Mutational analysis of a minibinder designed against the NTR domain of human Netrin-4

Target, the Netrin-4 NTR domain: CECKEQTLGNAKAFCGMKYSYVLKIKILSAHDKGTHVEVNVKIKKVLKSTKLKIFRGKRTLYPESWTDRGCTCPILNPGLEYLVAGHEDIRTGKLIVNMKSFVQHWKPSLGRKVMDILKREC

Starting binder: STARDLRDAELLLAFLEENGISYDEFEDFWYDNIADYGGSAGLKETVAKLTPRFRFMYEFLKEEFPEYIEKDPDAFDNVLFDLEEELQ

Predicted complex (target, then binder):
């Protein structure tokens, strides 16, 4: 599957996106509902929470893009861990994933870098 | 990361390996049971409810890393990042 992904870039650019959540997640499953896709995850770390506290454990993400090859965009493959930064839809409380979201395979060094950006530069 | 973060990560790694505890299991133990309660009066109540396996992990932390439990649980994030990186 081919998708354009956000890169970390610089701290100013990351902060300017004003992501409402930043999480370490493990992808459990994806379910195509016809009108939208639901991605079930385990939230393993909360680096930034929404106004209402995000709890660790099972949660559903709602990607806005889905390829005809069965992949989300950004790509969220079952069994893998990711750092995801995105926005909450405040009307529904849903955690949205779209092409403006930051999605990268989890690495502890990336997690530390993003945590530092959140605490010191945003 | 600081030299202290790396030292603490090495001690924690040795503990996990000696006792057959995975990083994921320890991460769950810490964030589900300790991190939100460290440095508060509620910690004793949370600890009383731990499974025997999680209590074993807690006793190690209490012995080796009491400052993270008692005063500054957020600082332990850096130790866990260093530990996870060593396990890659």
């Amino acid at each position: 599957c081919e998708c354009k992904e956000q890169t970390l870039g610089n701290a100013k650019a990351f902060c300017g996106m004003k992501y409402s959540y930043v999480l370490k997640i493990k992808i459990l499953s994806a379910h195509d509902k016809g009108t939208h896709v639901e991605v079930n995850v385990k939230i393993k770390k909360v680096l930034k929470s929404t106004k209402l506290k995000i709890f660790r454990g099972k949660r559903t993400l709602y990607p806005e893009s889905w390829t005809d090859r069965g992949c989300t965009c950004p790509i969220l493959n079952p069994g893998l861990e990711y750092l995801v930064a995105g926005h909450e839809d405040i009307r529904t409380g849903k955690l949205i994933v779209n092409m403006k979201s930051f999605v990268q395979h989890w690495k502890p060094s990336l997690g530390r870098k993003v945590m530092d950006i959140l605490k010191r530069e945003c | 990361s600081t030299a202290r973060d790396l030292r603490d990560a090495e001690l924690l790694l040795a503990f996990l390996e000696e006792n057959g505890i995975s990083y994921d299991e320890f991460e769950d133990f810490w964030y589900d049971n300790i991190a939100d309660y460290g440095g508060s009066a509620g910690l004793k109540e949370t600890v009383a409810k731990l499974t025997p396996r999680f209590r074993f992990m807690y006793e190690f932390l209490k012995e080796e890393f009491p400052e993270y439990i008692e005063k500054d649980p957020d600082a332990f994030d850096n130790v866990l990042f260093d530990l996870e990186e060593e396990l890659q």

All structures and effects on binding described here come from computation, not from experiment.

Trial 1 introduces G42S+E64Y+F81D+D82A into the starting binder, the initial parent sequence. In binder helix 6, F81 rests against target W106, G111 and R112, and D82 pairs with R112; G42 and E64 lie outside the interface. All told, the variant is predicted to bind more weakly and is dropped. D81 meets target P108 and pairs with R112, while A82 touches nothing. The relocated salt bridge probably cannot repay the lost aromatic packing.

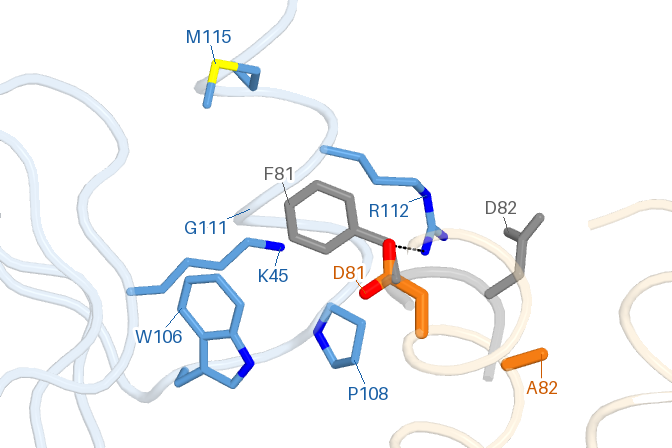
F81D+D82A, with old side chains gray, new ones orange, and target residues including W106, P108 and R112 blue. The close-ups each come from a single predicted structure, whose polar contacts are dashed; the description keeps to bonds found in a majority of the models.

Trial 2 tests E67D+N78D+F81Q+E84K. Near F81, binder E84 pairs with target K24, hydrogen-bonds to W106 and touches P108. N78 grazes target R112, and E67 has no partner. Checked in silico, this looks like a large downgrade and is discarded. No reliable complex emerges, perhaps because the ring and the acid are lost together.

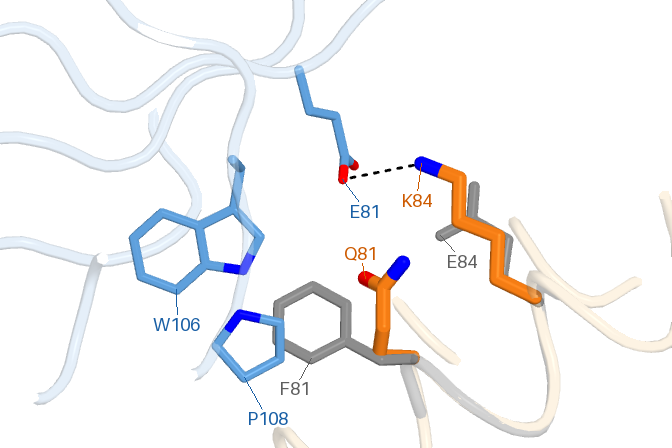
F81Q+E84K with target E81, W106 and P108.

Trial 3 makes D36P+E70D. D36 in helix 2 forms a salt bridge with target K53, whereas E70 makes no contact. The predicted binding verdict is slightly favorable, and the variant becomes the parent sequence. P36 gives up the bridge, and target K45 trades binder Y23 and E27 for Y31 and D77. Proline may subtly reshape the helix, although neither mutation is tested alone.

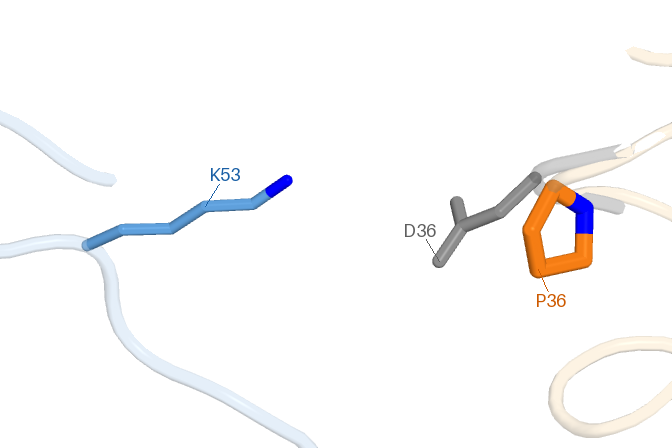
D36P with target K53.

Trial 4 applies N78D+F81E. N78 now hydrogen-bonds to target R112, and F81 nestles among target K45, W106, P108, G111, R112 and M115. Overall, the variant is expected to bind far more weakly and is rejected. The new glutamate touches only P108 and R112, D78 disengages, and binder D77 and D82 lose their salt bridges. Despite pairing with R112, a carboxylate seems ill suited to this largely nonpolar patch.

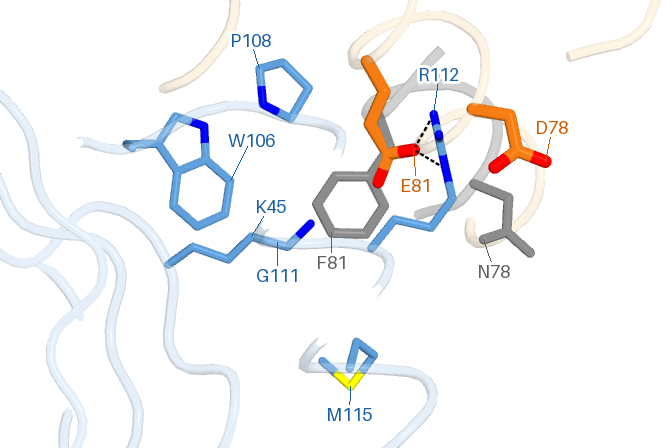
N78D+F81E with target K45, W106, R112 and M115.

Trial 5 examines T46V+F54L, at noncontacting positions in helices 3 and 4. In silico it looks like a wash, so the parent sequence stays. Neither replacement reaches the target, which probably explains the tolerance.

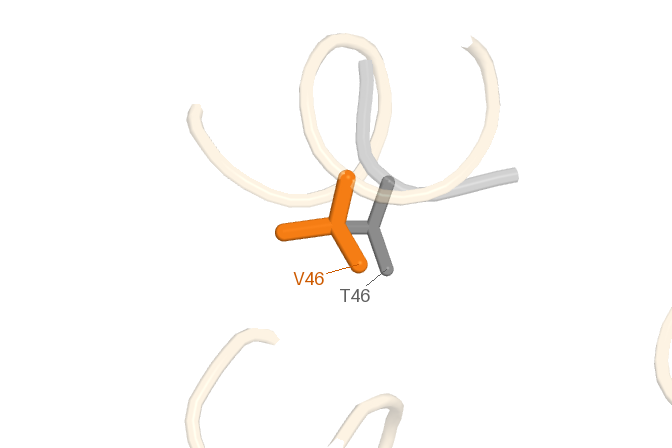
T46V, with no target residue close enough to draw.

Trial 6 introduces N78Y+E85D in helix 6, where N78 hydrogen-bonds to target R112 and E85 leans on target P108. The computed verdict is slightly favorable, and both mutations are kept. Y78 lies against target R112 and M115 and hydrogen-bonds to D116, while D85 retains P108. Target K45 returns from binder D77 to E27. The phenol plausibly helps by offering both a broad face and a polar tip, though its effect is not isolated.

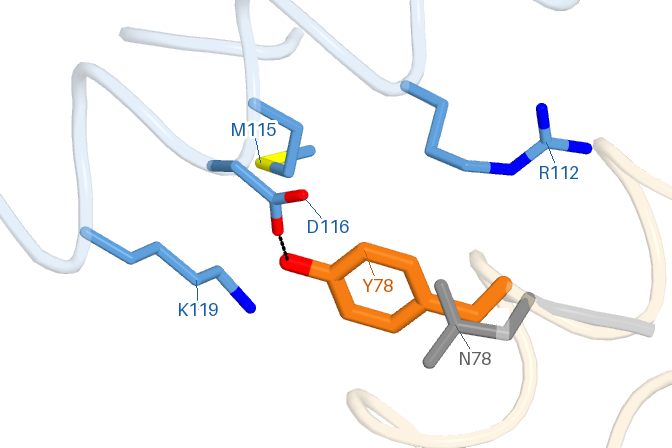
N78Y with target R112, M115, D116 and K119.

Trial 7 tests E27L+Y78D, replacing that tyrosine and a helix 2 glutamate that bridges target K24, K44 and K45. All told, predicted binding is far weaker, and the variant is dropped. It cannot be placed on the target with confidence. Both changes may contribute, since leucine cannot neutralize the lysines and aspartate lacks a ring.

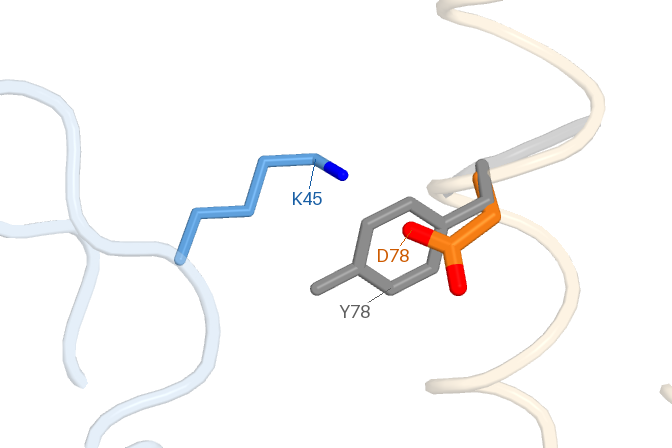
Y78D with target K45.

Trial 8 makes G38A+F81W. G38 is a loop residue without target contacts, while F81 covers target K45, W106, G111, R112 and M115. Checked computationally, the pair makes little difference and is not retained. W81 exchanges K45 for target L47 and P108, but binder Y78 loses M115 and E84 loses its packing against W106. The larger ring appears to fit, with gains and losses cancelling.

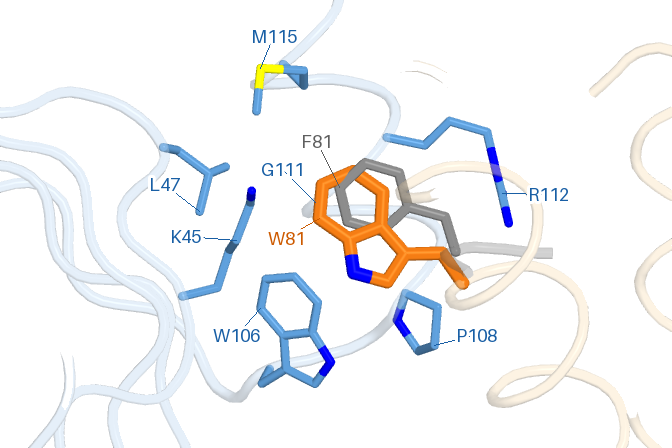
F81W with target L47, W106, P108, R112 and M115.

Trial 9 applies D32Q+F81E, altering the same phenylalanine and the helix 2 aspartate paired with target R56. The predicted verdict is strongly unfavorable, leaving the parent sequence unchanged. No dependable binding mode is found. Charge at position 81 is again a likely cause, possibly compounded by neutralizing D32.

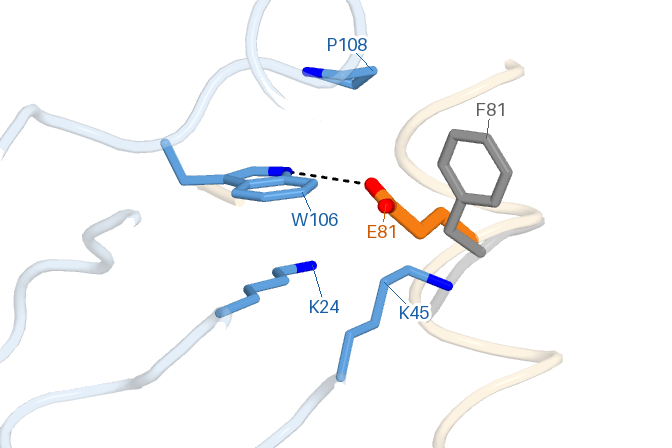
F81E with target K24, K45, W106 and P108.

Trial 10 introduces E18K+G39K+S40T+R55K across helix 1, a loop and helix 4, at sites with no lasting target contact. Taken together, the mutations are predicted to strengthen binding and enter the parent sequence. The new residues also stay off the target, so the contacts do not explain the gain.

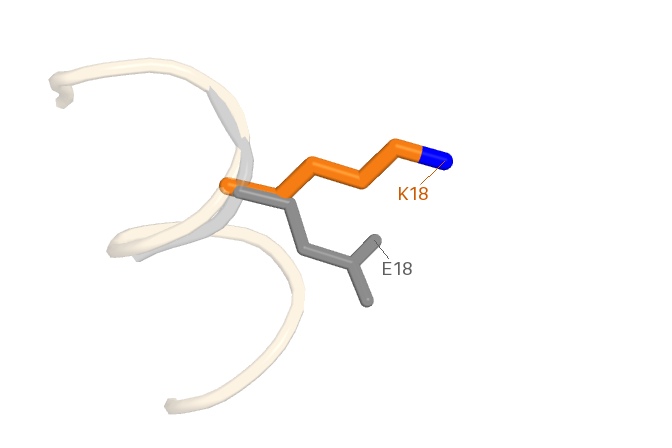
E18K, with no target residue close enough to draw.

Trial 11 tests K62R+I69T+Y78N+D85E. K62 and I69 are outside the interface, Y78 engages target R112, M115 and D116, and D85 touches target P108. In silico this looks like a downgrade and is set aside. E85 adds target S109 and a salt bridge to R112, but N78 only brushes that arginine. Losing the ring probably outweighs the added ion pair.

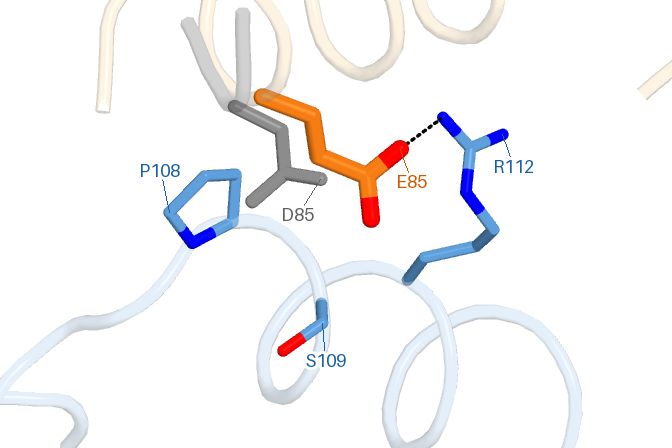
D85E with target P108, S109 and R112.

Trial 12 makes D32R+E84L, changing the acids paired with target R56 and K24, respectively. The computed binding verdict is strongly unfavorable, and neither mutation is kept. The model settles on no convincing complex. Arginine may repel R56, and leucine can supply neither the salt bridge nor the hydrogen bond to target W106.

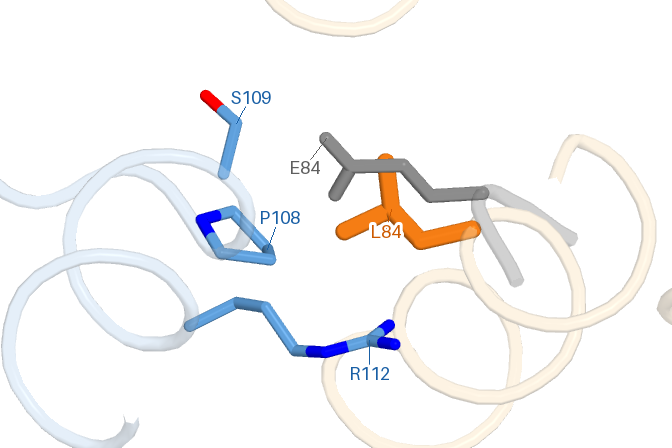
E84L with target P108, S109 and R112.

Trial 13 applies S1Y+D5R near the binder's N terminus. In the current parent sequence, S1 hydrogen-bonds to target R112 and D5 forms a salt bridge with it. On balance, the variant is expected to bind far more weakly and is discarded. Both contacts vanish, as does the bridge from binder E27 to target K44. Charge reversal near R112 is a plausible cause, though the bulky tyrosine may share responsibility.

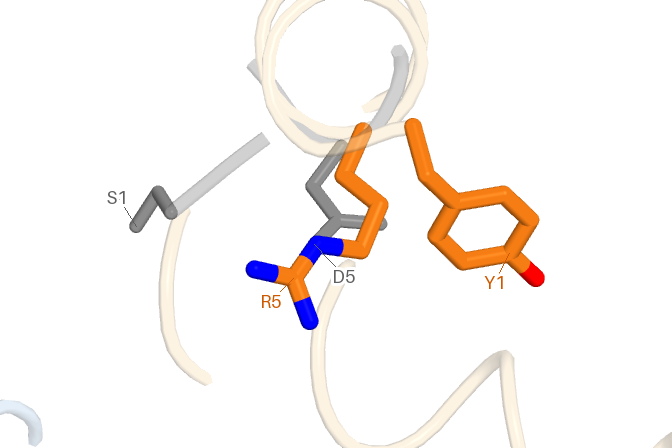
S1Y+D5R, with no target residue close enough to draw.

Trial 14 examines Y78W+D85I, where Y78 holds the hydrogen bond to target D116 and D85 rests on target P108. Modelling suggests a wash, and the parent sequence stands. W78 spreads over target R112, M115, D116 and K119 without the tyrosine's hydrogen bonds, and I85 touches P108, S109 and R112. Wider packing may offset the lost polar contacts.

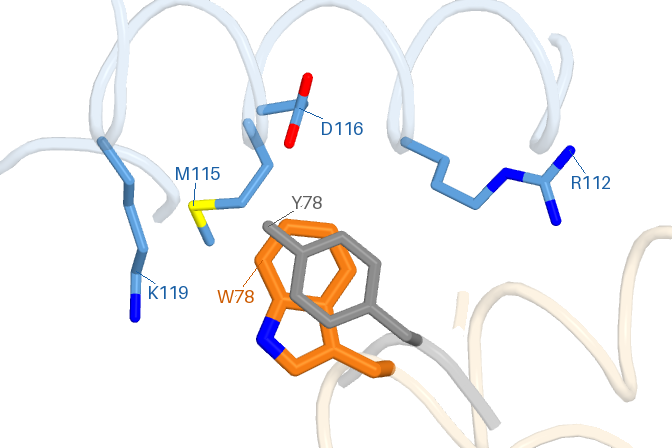
Y78W with target R112, M115, D116 and K119.

Trial 15 introduces Y78D+F81D, replacing both rings that lie against target R112 and M115. The predicted verdict is strongly unfavorable, and the variant is rejected. No trustworthy bound arrangement remains, suggesting that negative charge cannot substitute for packing even on this basic surface.

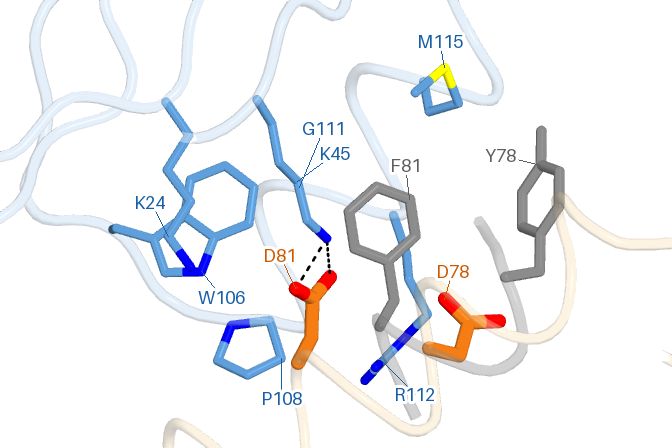
Y78D+F81D with target W106, P108, R112 and M115.

Trial 16 tests F81K+Q88S. F81 occupies its patch beside target W106, and the C-terminal Q88 touches target P108. Checked in silico, the pair looks like a large downgrade and is dropped. The binder's placement becomes uncertain. Lysine probably suits the nonpolar patch no better than the acids do, although Q88S may contribute.

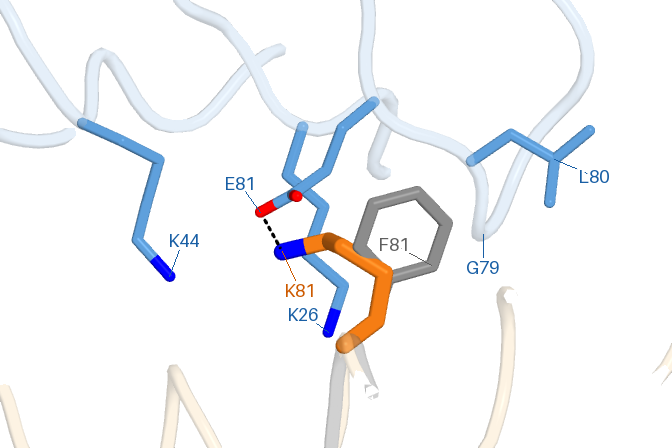
F81K with target K26, K44 and E81.

The best design is that of trial 10, which carries E18K+D36P+G39K+S40T+R55K+E70D+N78Y+E85D. It forms a confidently modelled interface and is predicted to bind far better than the starting binder.

Final binder: STARDLRDAELLLAFLEKNGISYDEFEDFWYDNIAPYGKTAGLKETVAKLTPRFKFMYEFLKEEFPEYIDKDPDAFDYVLFDLEDELQ

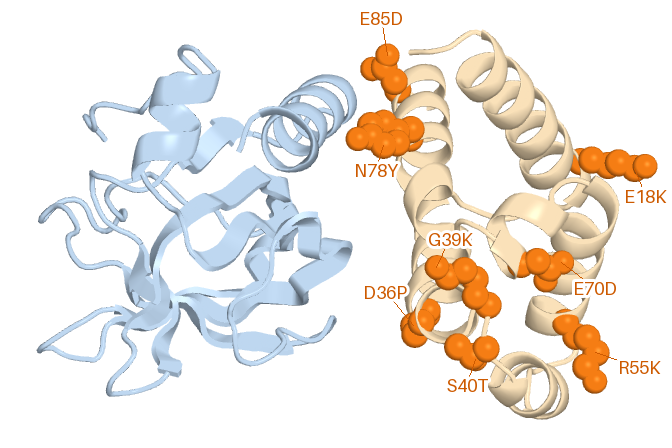
The final complex, with the target pale blue, the binder pale orange and side chains that differ from the start as orange spheres.

For this target, the predictions favor aromatic packing from binder helix 6, supported by acidic side chains. Position 81 suits phenylalanine, or comparably tryptophan, against target W106, G111, R112 and M115. Position 78 suits tyrosine or tryptophan beside target R112, M115 and D116. In helix 2, binder D24, E27, D28 and D32 complement target K24, K42, K44, K45 and R56. Binder D5 and D82 pair with target R112, and E84 engages target K24 and W106. Because mutations are tested in groups, these individual preferences remain inferences. The predictions disfavor charged or polar replacements for the ring at 81, small polar residues at 78, and removal or reversal of the negative charge at 5, 27, 32, 82 and 84.